Reshaping an antibody against a Bacteroidales transcriptional regulator

The surface this antibody Fv covered was a patchwork of helices, short strands and connecting loops on a transcriptional regulator from Bacteroidales. Every structure and outcome here was computed, and none was measured in a lab.

The target, possibly one domain of the full protein: MKRLSNRQEQVMALIWEHGPLTVSRLIILIDGHLHFNTISTVVRELDRIGFLGHDNESRPFLYYPNITKDGYIKELIDSISYRFFNGDKEKLANFIRDIG

The starting Fv: VH: QVQLVQSGAEVKKPGSSVKVSCKAFGGTFNLFAVSWVRQAPGQGLEWMGRIIPIYGITNYAQKFQGRVTLIADKSTNTAYMELSSLRSEDTAVYYCAGTELNTFPSYISIWGQGTMVTVSS VL: DIQMTQSPSSLSASVGDRVTITCRASQGSSYLLAWYQQKPEKAPKSLIYAADRLYSGVPSRFSGSGSGTDFTLTISSLQPEDFATYYCQQDYGSISTFGGGTKVEIK

The predicted pose of the binder on its target:
């Protein structure tokens, strides 16, 4: 799985929280002062790589997630476990408890 | 585990419509996208479209836009594919296929058994 | 819609052979490519997702590779049960497309 940028994760998090959204709604939710192209470029890339899909019948496009938040988090946890804990998720769980 | 069970074979005349059902057993329909894929005799797989019931979203392959309608009934855990203006070249096995929305990357995780639709005069 | 060019359309091989099947997409998506196996009169069976990840229960002799527009399915040592037709699928967020298929036959 490709790592998402901080802005990409922020967009995904908002769509997971609020359900399907337009670019205009995302801009309002993040910071209404952002340029349209800043967010629309991020959303189009997420669509291209398959994290988002869009309703072809709506105008403006309504973007929906193709993966649940939990599914994405599981992939991140698996990656951390594999790379830093030799695939041992119990060691990772203990680490999380200790820093917690 | 989830199973997809499709309606039985149908014989149709040209110009008519067909509605194939796909019922999910052993799990929640809310976390699935349902794709429809057909295969004419001796031919390859052809993706027709997908419905995502939880979002009320449908997307169709360009070839089928205007002729296919995908429907989901969450109360009965059943998806439907309706194909109108049937022609002899629509003779095929029609599959429904489930994609779990709680995994990434998404992929077809379960296939229905297929429904043969024969279009002949 | 994305076009998927799958090659070869058929091949003959013996048990134990290394088999390689390729797919080329008209537009790049680095991780949404899947591979399926289909035997006559049966529904397809999922083999590989995200270009290189094996589906649960799939033997390790199957592997996938590639990124961008060029993808490969490899069977490292062909077994009798592997004689089937194989399809790639590009799932491009909203729209999906299958390759034309590769029939693997016994020599």
């Amino acid at each position: 799985m490709k790592r998402l940028s901080n802005r990409q994760e922020q967009v995904m998090a908002l769509i997971w929280e609020h359900g399907p959204l337009t670019v205009s709604r995302l801009i309002i939710l993040i910071d209404g002062h952002l340029h349209f192209n800043t967010i629309s470029t991020v959303v189009r890339e997420l669509d291209r790589i398959g994290f988002l899909g869009h309703d072809n019948e709506s105008r403006p496009f309504l973007y929906y997630p193709n993966i649940t938040k939990d599914g994405y988090i599981k992939e991140l946890i698996d990656s951390i476990s594999y790379r830093f804990f030799n695939g041992d998720k119990e060691k990772l769980a203990n680490f999380i408890r200790d820093i917690g | 585990q989830v199973q997809l069970v499709q309606s039985g074979a149908e014989v149709k005349k040209p110009g008519s419509s067909v509605k194939v059902s796909c019922k999910a057993f052993g799990g929640t329909f809310n976390l699935f996208a349902v794709s429809w894929v057909r295969q004419a005799p001796g031919q390859g797989l052809e993706w027709m479209g997908r419905i995502i019931p939880i979002y009320g979203i449908t997307n169709y392959a360009q070839k089928f836009q205007g002729r296919v309608t995908l429907i989901a009934d969450k109360s009965t855990n059943t998806a439907y594919m309706e194909l109108s203006s049937l022609r002899s070249e629509d003779t095929a096995v029609y599959y429904c296929a489930g994609t779990e929305l709680n995994t990434f990357p998404s992929y077809i995780s379960i296939w229905g058994q297929g429904t043969m639709v024969t279009v002949s005069s | 819609d994305i076009q998927m060019t799958q090659s070869p359309s058929s091949l003959s091989a013996s048990v134990g052979d290394r088999v390689t099947i390729t797919c080329r997409a008209s537009q790049g998506s680095s991780y949404l490519l899947a591979w399926y196996q289909q035997k006559p009169e049966k529904a397809p069976k999922s083999l590989i997702y995200a270009a290189d990840r094996l589906y649960s229960g799939v033997p390790s002799r199957f592997s996938g590779s590639g990124s961008g527009t060029d993808f490969t399915l490899t069977i490292s040592s062909l077994q009798p049960e592997d004689f089937a037709t194989y399809y790639c699928q590009q799932d491009y967020g909203s729209i999906s497309t299958f390759g034309g298929g590769t029939k693997v036959e016994i020599k």

Numbering ran sequentially along each chain, with no antibody scheme. Initially, CDR-H2 lay against the target's Pro20, Tyr64 and Pro65, CDR-H3 reached Met1, Phe51, Ile67 and Thr68, and CDR-L1 covered Ile49 and Gly50. Each variant was built on and compared with the template, the best design up to that point.

With heavy-chain p.Glu100Asp in CDR-H3 and light-chain p.Gly93Ser in CDR-L3, the binder was predicted to bind far more readily. Light-chain Gly93 had made a backbone hydrogen bond to the target's Asn66, whereas serine, with its added hydroxyl, bonded to His54 and, through its backbone, to Asn56. Heavy-chain Asn59 also gained a bond to the target's Asn56. Neither acid at heavy-chain 100 made steady contact, so serine seemed the likelier cause, though it was not tested alone. This variant became the template.

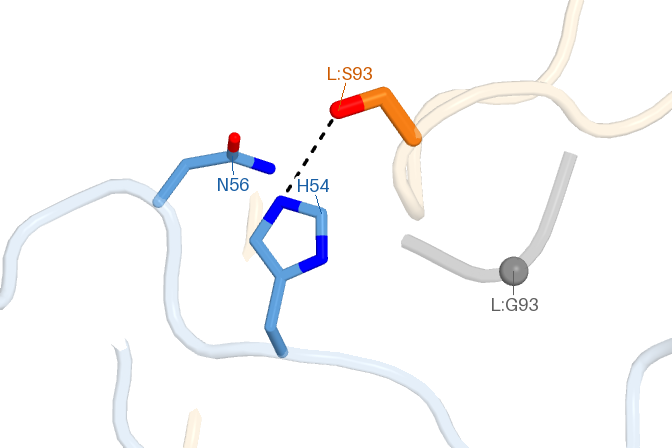
Light-chain p.Gly93Ser near the target's His54 and Asn56, with the old binder laid onto the new pose, the old side chain gray, the new one orange and target residues blue. The close-ups each come from a single predicted structure, whose polar contacts are dashed; the text counts only contacts that most of the models share.

The consequence of heavy-chain p.Ile52Leu and p.Tyr55Met with light-chain p.Ser29Ala and p.Leu32Arg was much weaker predicted binding. The complex could not be modelled reliably. Heavy-chain Ile52 and Tyr55 had both rested against the target's Tyr64, and light-chain Leu32 against Gly50, so nonpolar contacts may have suffered on both chains.

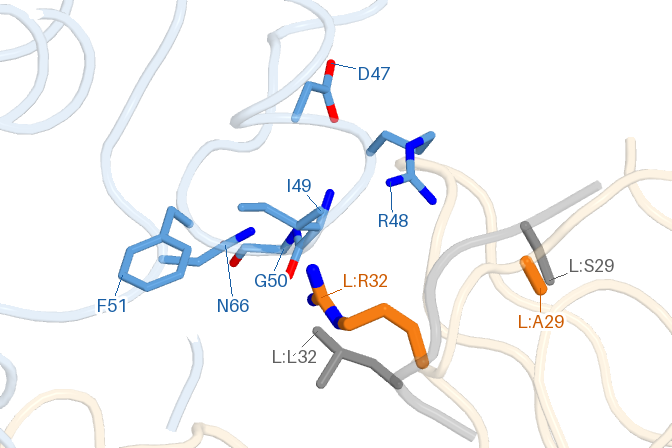
Light-chain p.Leu32Arg and p.Ser29Ala, laid onto the earlier pose, near the target's Arg48, Ile49 and Gly50.

Heavy-chain p.Leu101Val and p.Asn102Trp, both in CDR-H3, came out far worse than the template in the prediction. Tryptophan traded asparagine's hydrogen bond to the target's Thr68 for contact with Asp70 and Lys74, and valine lacked leucine's backbone-to-backbone pairing with Thr68. The pose shifted and heavy-chain Asn59 lost its bonds to the target's backbone, suggesting that the new loop displaced the binder.

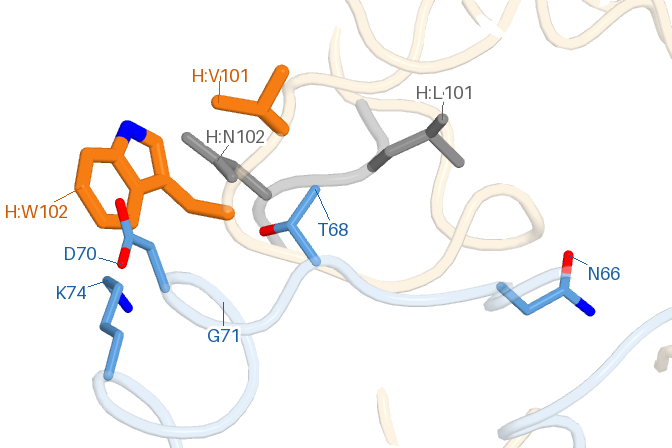
Heavy-chain p.Asn102Trp and p.Leu101Val near the target's Thr68, Asp70 and Lys74.

Carrying heavy-chain p.Leu31Phe, p.Tyr55Glu and p.Asn59Arg plus light-chain p.Tyr31Lys, the binder was expected to bind far less readily. No dependable pose emerged. Charges had replaced heavy-chain Tyr55 on the target's Pro20, Tyr64 and Pro65, heavy-chain Asn59 at His54 and Asn56, and light-chain Tyr31 on Lys2 and Ile49. Burying charge is costly, but no single mutation could be blamed.

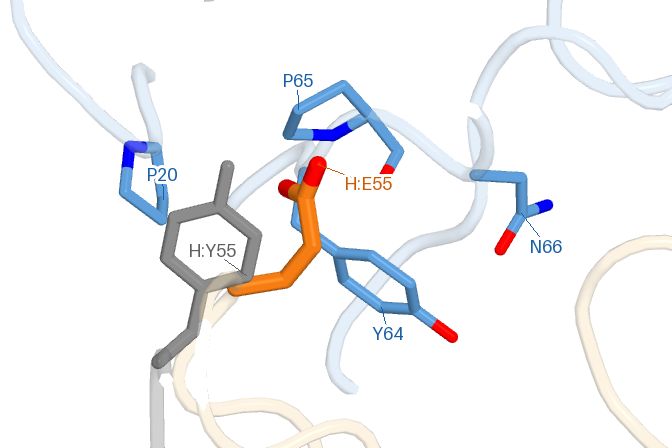
Heavy-chain p.Tyr55Glu, laid onto the earlier pose, near the target's Pro20, Tyr64 and Pro65.

Light-chain p.Leu32Val left predicted binding about the same. Leucine had sat against the target's Gly50, while the shorter valine only grazed Ile49 and Gly50. That contact apparently contributed little, and the template kept leucine.

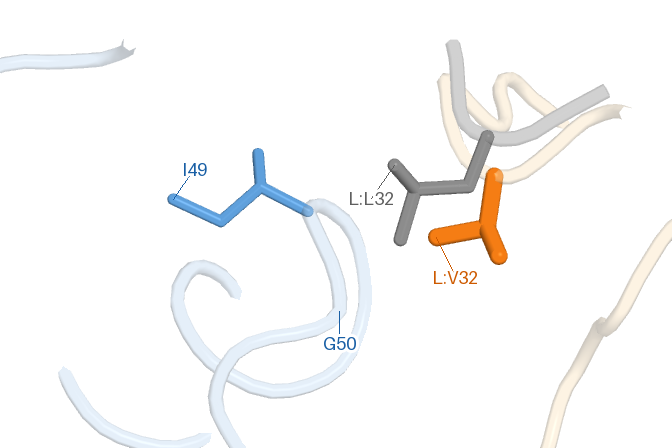
Light-chain p.Leu32Val beside the target's Ile49 and Gly50.

Against the template, heavy-chain p.Tyr55Phe with p.Ser106Gln was computed to be far worse. The model offered no trustworthy complex. The first mutation kept the ring facing the target's Pro20, Tyr64 and Pro65 but removed its hydroxyl. The second lengthened a CDR-H3 side chain that had hydrogen-bonded to the target's Asn66 backbone. Either could have been responsible.

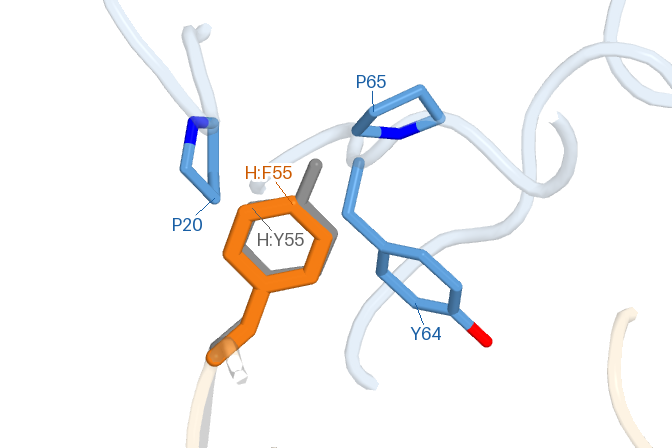
Heavy-chain p.Tyr55Phe by the target's Pro20, Tyr64 and Pro65.

Given light-chain p.Leu32Tyr, the binder was predicted to bind less readily. Tyrosine kept leucine's contact with the target's Gly50 and added a hydrogen bond to its backbone. However, heavy-chain Ile57 left the target's Pro20, and heavy-chain Asn59 lost its bond to His54. The larger ring may have gained its local bond at the expense of the fit elsewhere.

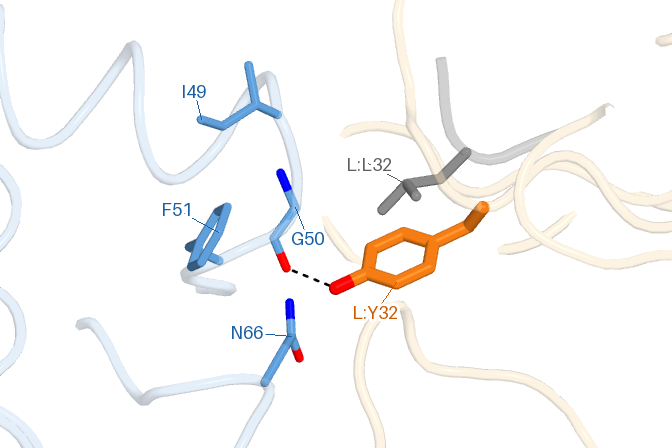
Light-chain p.Leu32Tyr near the target's Ile49, Gly50 and Phe51.

The result of heavy-chain p.Asn102Gly with light-chain p.Ser93Gly was a large drop in predicted binding. Heavy-chain 102 lost its hydrogen bond to the target's Thr68, and light-chain 93 exchanged its bonds to His54 and Asn56 for a backbone bond to Tyr64. This fitted a useful role for the serine, although the paired mutation prevented a clean test.

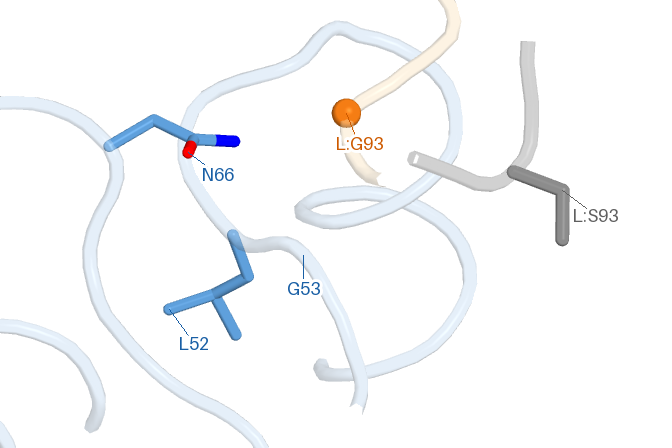
Light-chain p.Ser93Gly near the target's Leu52, Gly53 and Asn66, with the old binder laid onto the new pose.

Heavy-chain p.Ile57Phe, p.Thr58Ser and p.Leu101Ile with light-chain p.Arg53Asn were modelled as worse than the template. Phenylalanine met the same target residues as isoleucine, namely Pro20, Asp55 and Tyr64, while heavy-chain 101 lost its backbone pairing with Thr68. The other mutations removed only faint contacts. The pose moved, and bonds from heavy-chain Asn59 and Ser106 to the target's Asn56 and Asn66 disappeared, plausibly outweighing new contacts elsewhere.

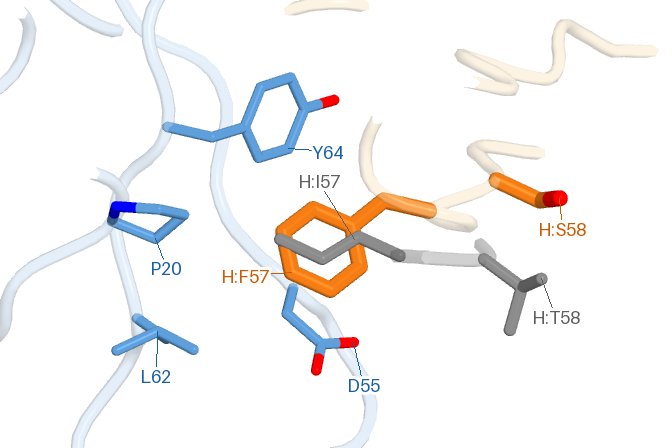
Heavy-chain p.Ile57Phe and p.Thr58Ser near the target's Pro20, Asp55 and Tyr64.

With heavy-chain p.Ile57Phe alone, the binder was expected to bind much less readily. The ring kept isoleucine's partners and also reached the target's Leu62. Crowding was possible, but the contacts explained neither the loss nor why it exceeded that of the preceding combination.

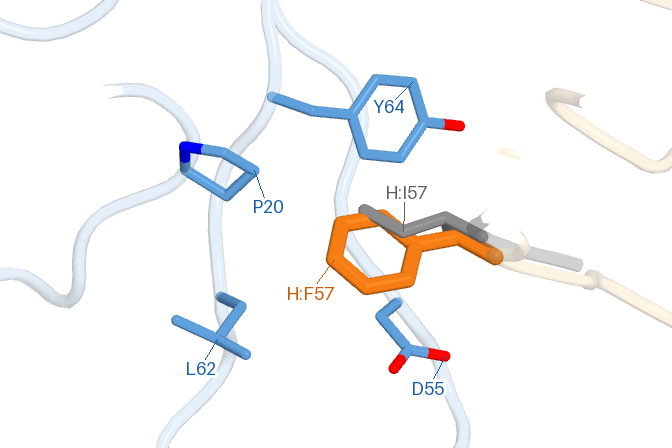
Heavy-chain p.Ile57Phe among the target's Pro20, Asp55, Leu62 and Tyr64.

The effect of heavy-chain p.Leu101Glu was weaker predicted binding. Glutamate still bonded to the target's Thr68 through its own backbone, but the backbone-to-backbone pairing was gone. Light-chain Arg53 gained a salt bridge to the target's Glu75, while heavy-chain Asn59 lost its bonds to Asn56 and heavy-chain Ile57 left Pro20, apparently a poor trade.

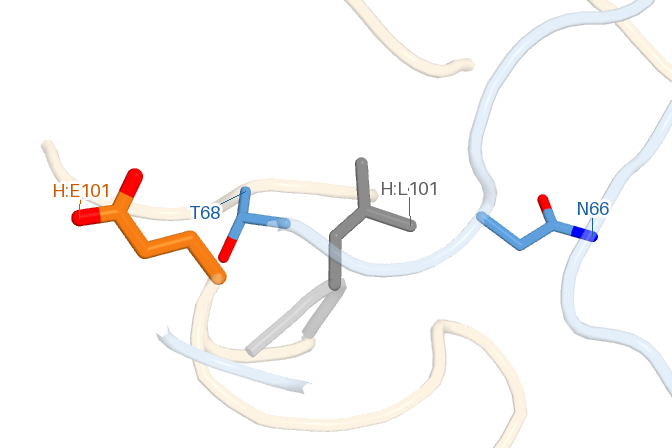
Heavy-chain p.Leu101Glu near the target's Asn66 and Thr68.

Heavy-chain p.Pro105Ala in CDR-H3 was computed to be better than the template. Proline had made no steady contact, whereas alanine nestled against the target's Asn66 and formed a backbone-to-backbone hydrogen bond with it. Proline has no amide hydrogen and restricts the backbone, so removing it probably allowed this pairing. Heavy-chain Phe32 also settled against the target's Asn66, Ile67 and Thr68, though CDR-H2 gave up some contacts. This variant became the template.

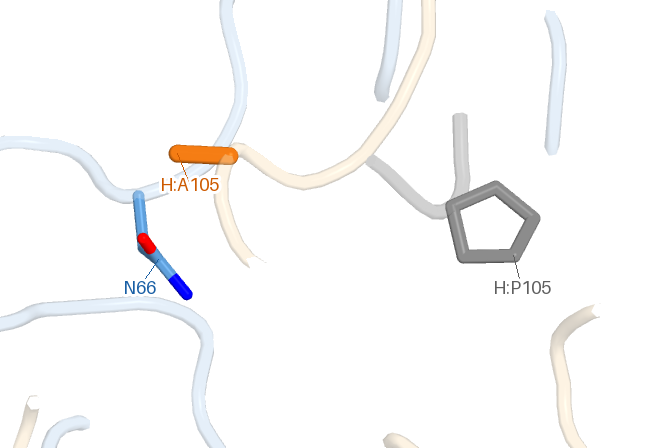
Heavy-chain p.Pro105Ala at the target's Asn66, with the old binder laid onto the new pose.

Bearing heavy-chain p.Ile57Val and light-chain p.Ser30Arg, p.Tyr31Gly and p.Ile95Asp, the binder was predicted to bind less readily. Light-chain Ser30 had touched the target's Ile49, and arginine kept that contact while bringing positive charge close to Lys2 and Arg48, a likely source of repulsion. Valine retained the target's Tyr64 but lost Asp55, and the other mutations erased light contacts, so the cost may have been shared.

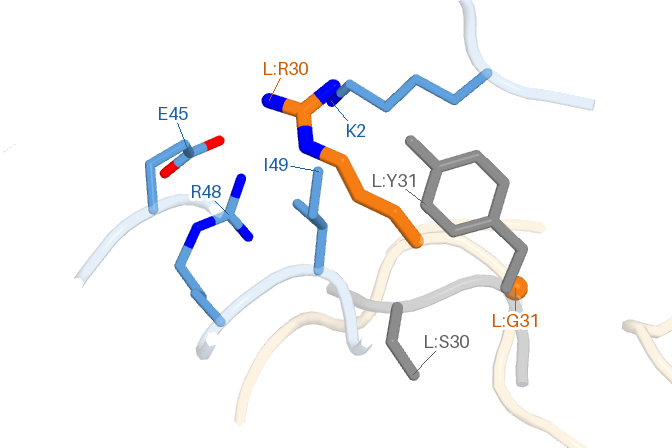
Light-chain p.Ser30Arg and p.Tyr31Gly near the target's Lys2, Arg48 and Ile49.

The consequence of heavy-chain p.Leu101Phe was sharply weakened binding in the model. Phenylalanine retained leucine's backbone bond to the target's Thr68 and added close contact with that residue. Nothing in those contacts accounted for the decline.

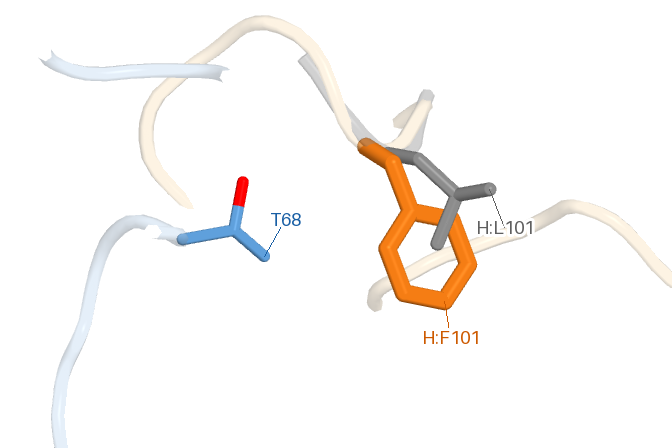
Heavy-chain p.Leu101Phe beside the target's Thr68.

Heavy-chain p.Thr103Gly was predicted to be roughly equivalent to the template. Threonine and glycine both just brushed the target's Asn66 and Ile67, suggesting that the side chain was dispensable. The template stayed unchanged.

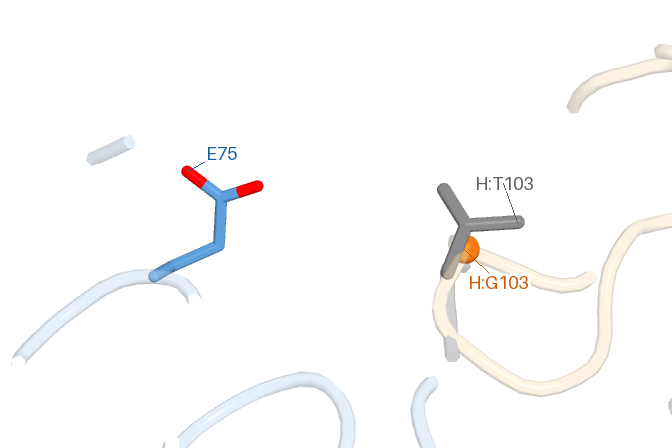
Heavy-chain p.Thr103Gly with the target's Glu75.

With heavy-chain p.Asn59Met and light-chain p.Ser29Glu, p.Tyr31Trp and p.Ile95Asn, the binder was expected to bind far less readily. Glutamate turned serine's hydrogen bond with the target's Arg48 into a salt bridge, and tryptophan bonded to the Ile49 backbone. Methionine, however, replaced asparagine's hydrogen bonds to the target's Asn56 and Tyr64 with nonpolar contact at Tyr64, and heavy-chain Ser106 lost its bond to Asn66. Those lost polar links were a plausible cause.

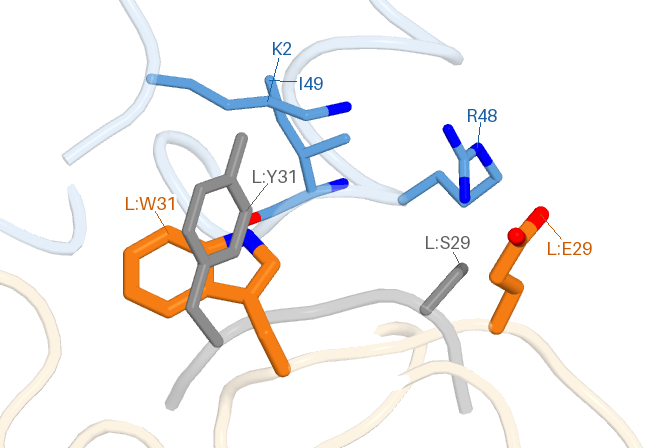
Light-chain p.Tyr31Trp and p.Ser29Glu near the target's Lys2, Arg48 and Ile49.

Light-chain p.Tyr31Trp on its own preserved predicted binding. Where tyrosine had skimmed the target's Lys2 and Ile49, tryptophan bonded to the Ile49 backbone and leaned on Phe51. It was not carried forward, but its neutrality pointed to the other mutations as the source of the preceding loss.

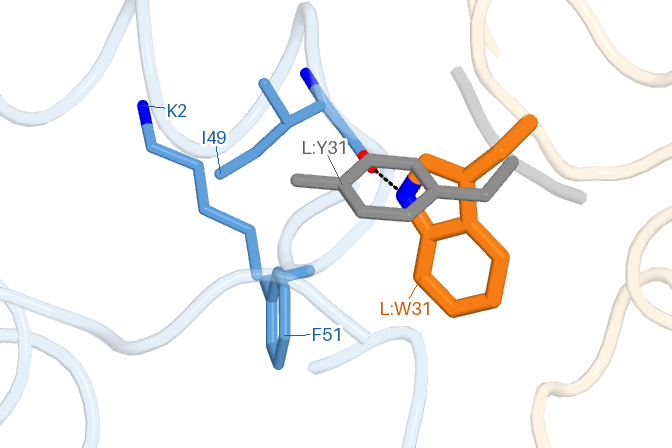
Light-chain p.Tyr31Trp near the target's Lys2, Ile49 and Phe51.

Heavy-chain p.Leu101Gly, p.Asn102Gly and p.Thr103Gly with light-chain p.Ser30Asp came out better than the template in the prediction. Heavy-chain 101 released the target's Thr68, and Gly103 took over with hydrogen bonds that included a backbone-to-backbone pairing. Since glycine at heavy-chain 103 alone had been neutral, the flexibility of the whole run may have mattered. Light-chain Asp30 lost serine's contact with the target's Ile49, but light-chain Ser29 and Tyr31 gained bonds to that residue's backbone. Heavy-chain Asn59, Gln65 and Ser106 each lost a bond. No mutation could be credited separately, and all were kept.

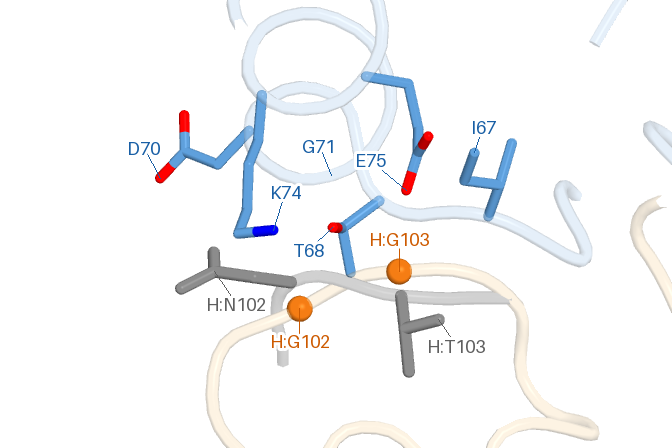
Heavy-chain p.Thr103Gly and p.Asn102Gly near the target's Ile67, Thr68 and Gly71.

That variant was the best overall, with a confidently modelled interface and predicted binding far better than the start. It carried heavy-chain p.Glu100Asp, p.Leu101Gly, p.Asn102Gly, p.Thr103Gly and p.Pro105Ala, and light-chain p.Ser30Asp and p.Gly93Ser.

The final Fv: VH: QVQLVQSGAEVKKPGSSVKVSCKAFGGTFNLFAVSWVRQAPGQGLEWMGRIIPIYGITNYAQKFQGRVTLIADKSTNTAYMELSSLRSEDTAVYYCAGTDGGGFASYISIWGQGTMVTVSS VL: DIQMTQSPSSLSASVGDRVTITCRASQGSDYLLAWYQQKPEKAPKSLIYAADRLYSGVPSRFSGSGSGTDFTLTISSLQPEDFATYYCQQDYSSISTFGGGTKVEIK

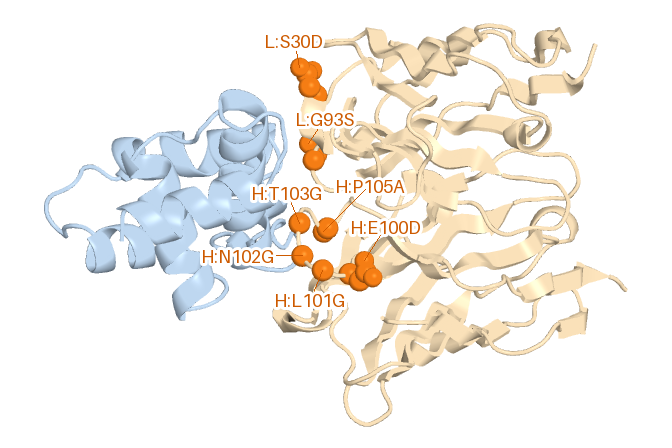
The whole final complex, with the target pale blue, the binder pale orange and side chains that differ from the start as orange spheres.

The predictions favored a CDR-H3 that paired its backbone with the target's Asn66 to Thr68 loop, using alanine at heavy-chain 105 and glycines at 101 to 103. Around it, heavy-chain Phe32 covered that loop and heavy-chain Phe104 met the target's Met1, Phe51 and Ile67. On the target's Pro20, Tyr64 and Pro65 patch, the favored designs kept heavy-chain Ile52, Tyr55 and Ile57, with heavy-chain Asn59 and light-chain Ser94 hydrogen-bonding to Tyr64. They also had serine at light-chain 93, an aromatic at light-chain 31 by the target's Ile49 and Phe51, and a modest aliphatic at light-chain 32. In the final model, light-chain Arg53 formed a salt bridge with the target's Glu75.

The predictions argued against phenylalanine at heavy-chain 57 or 101, glutamate at heavy-chain 101, proline at heavy-chain 105 and tyrosine at light-chain 32. From combined mutations only, they also cautioned against replacing heavy-chain Tyr55 or Asn59 and against positive charge near the target's Lys2 and Arg48. Overall, they favored small residues that let the backbone reach this surface over larger ones that merely added contact.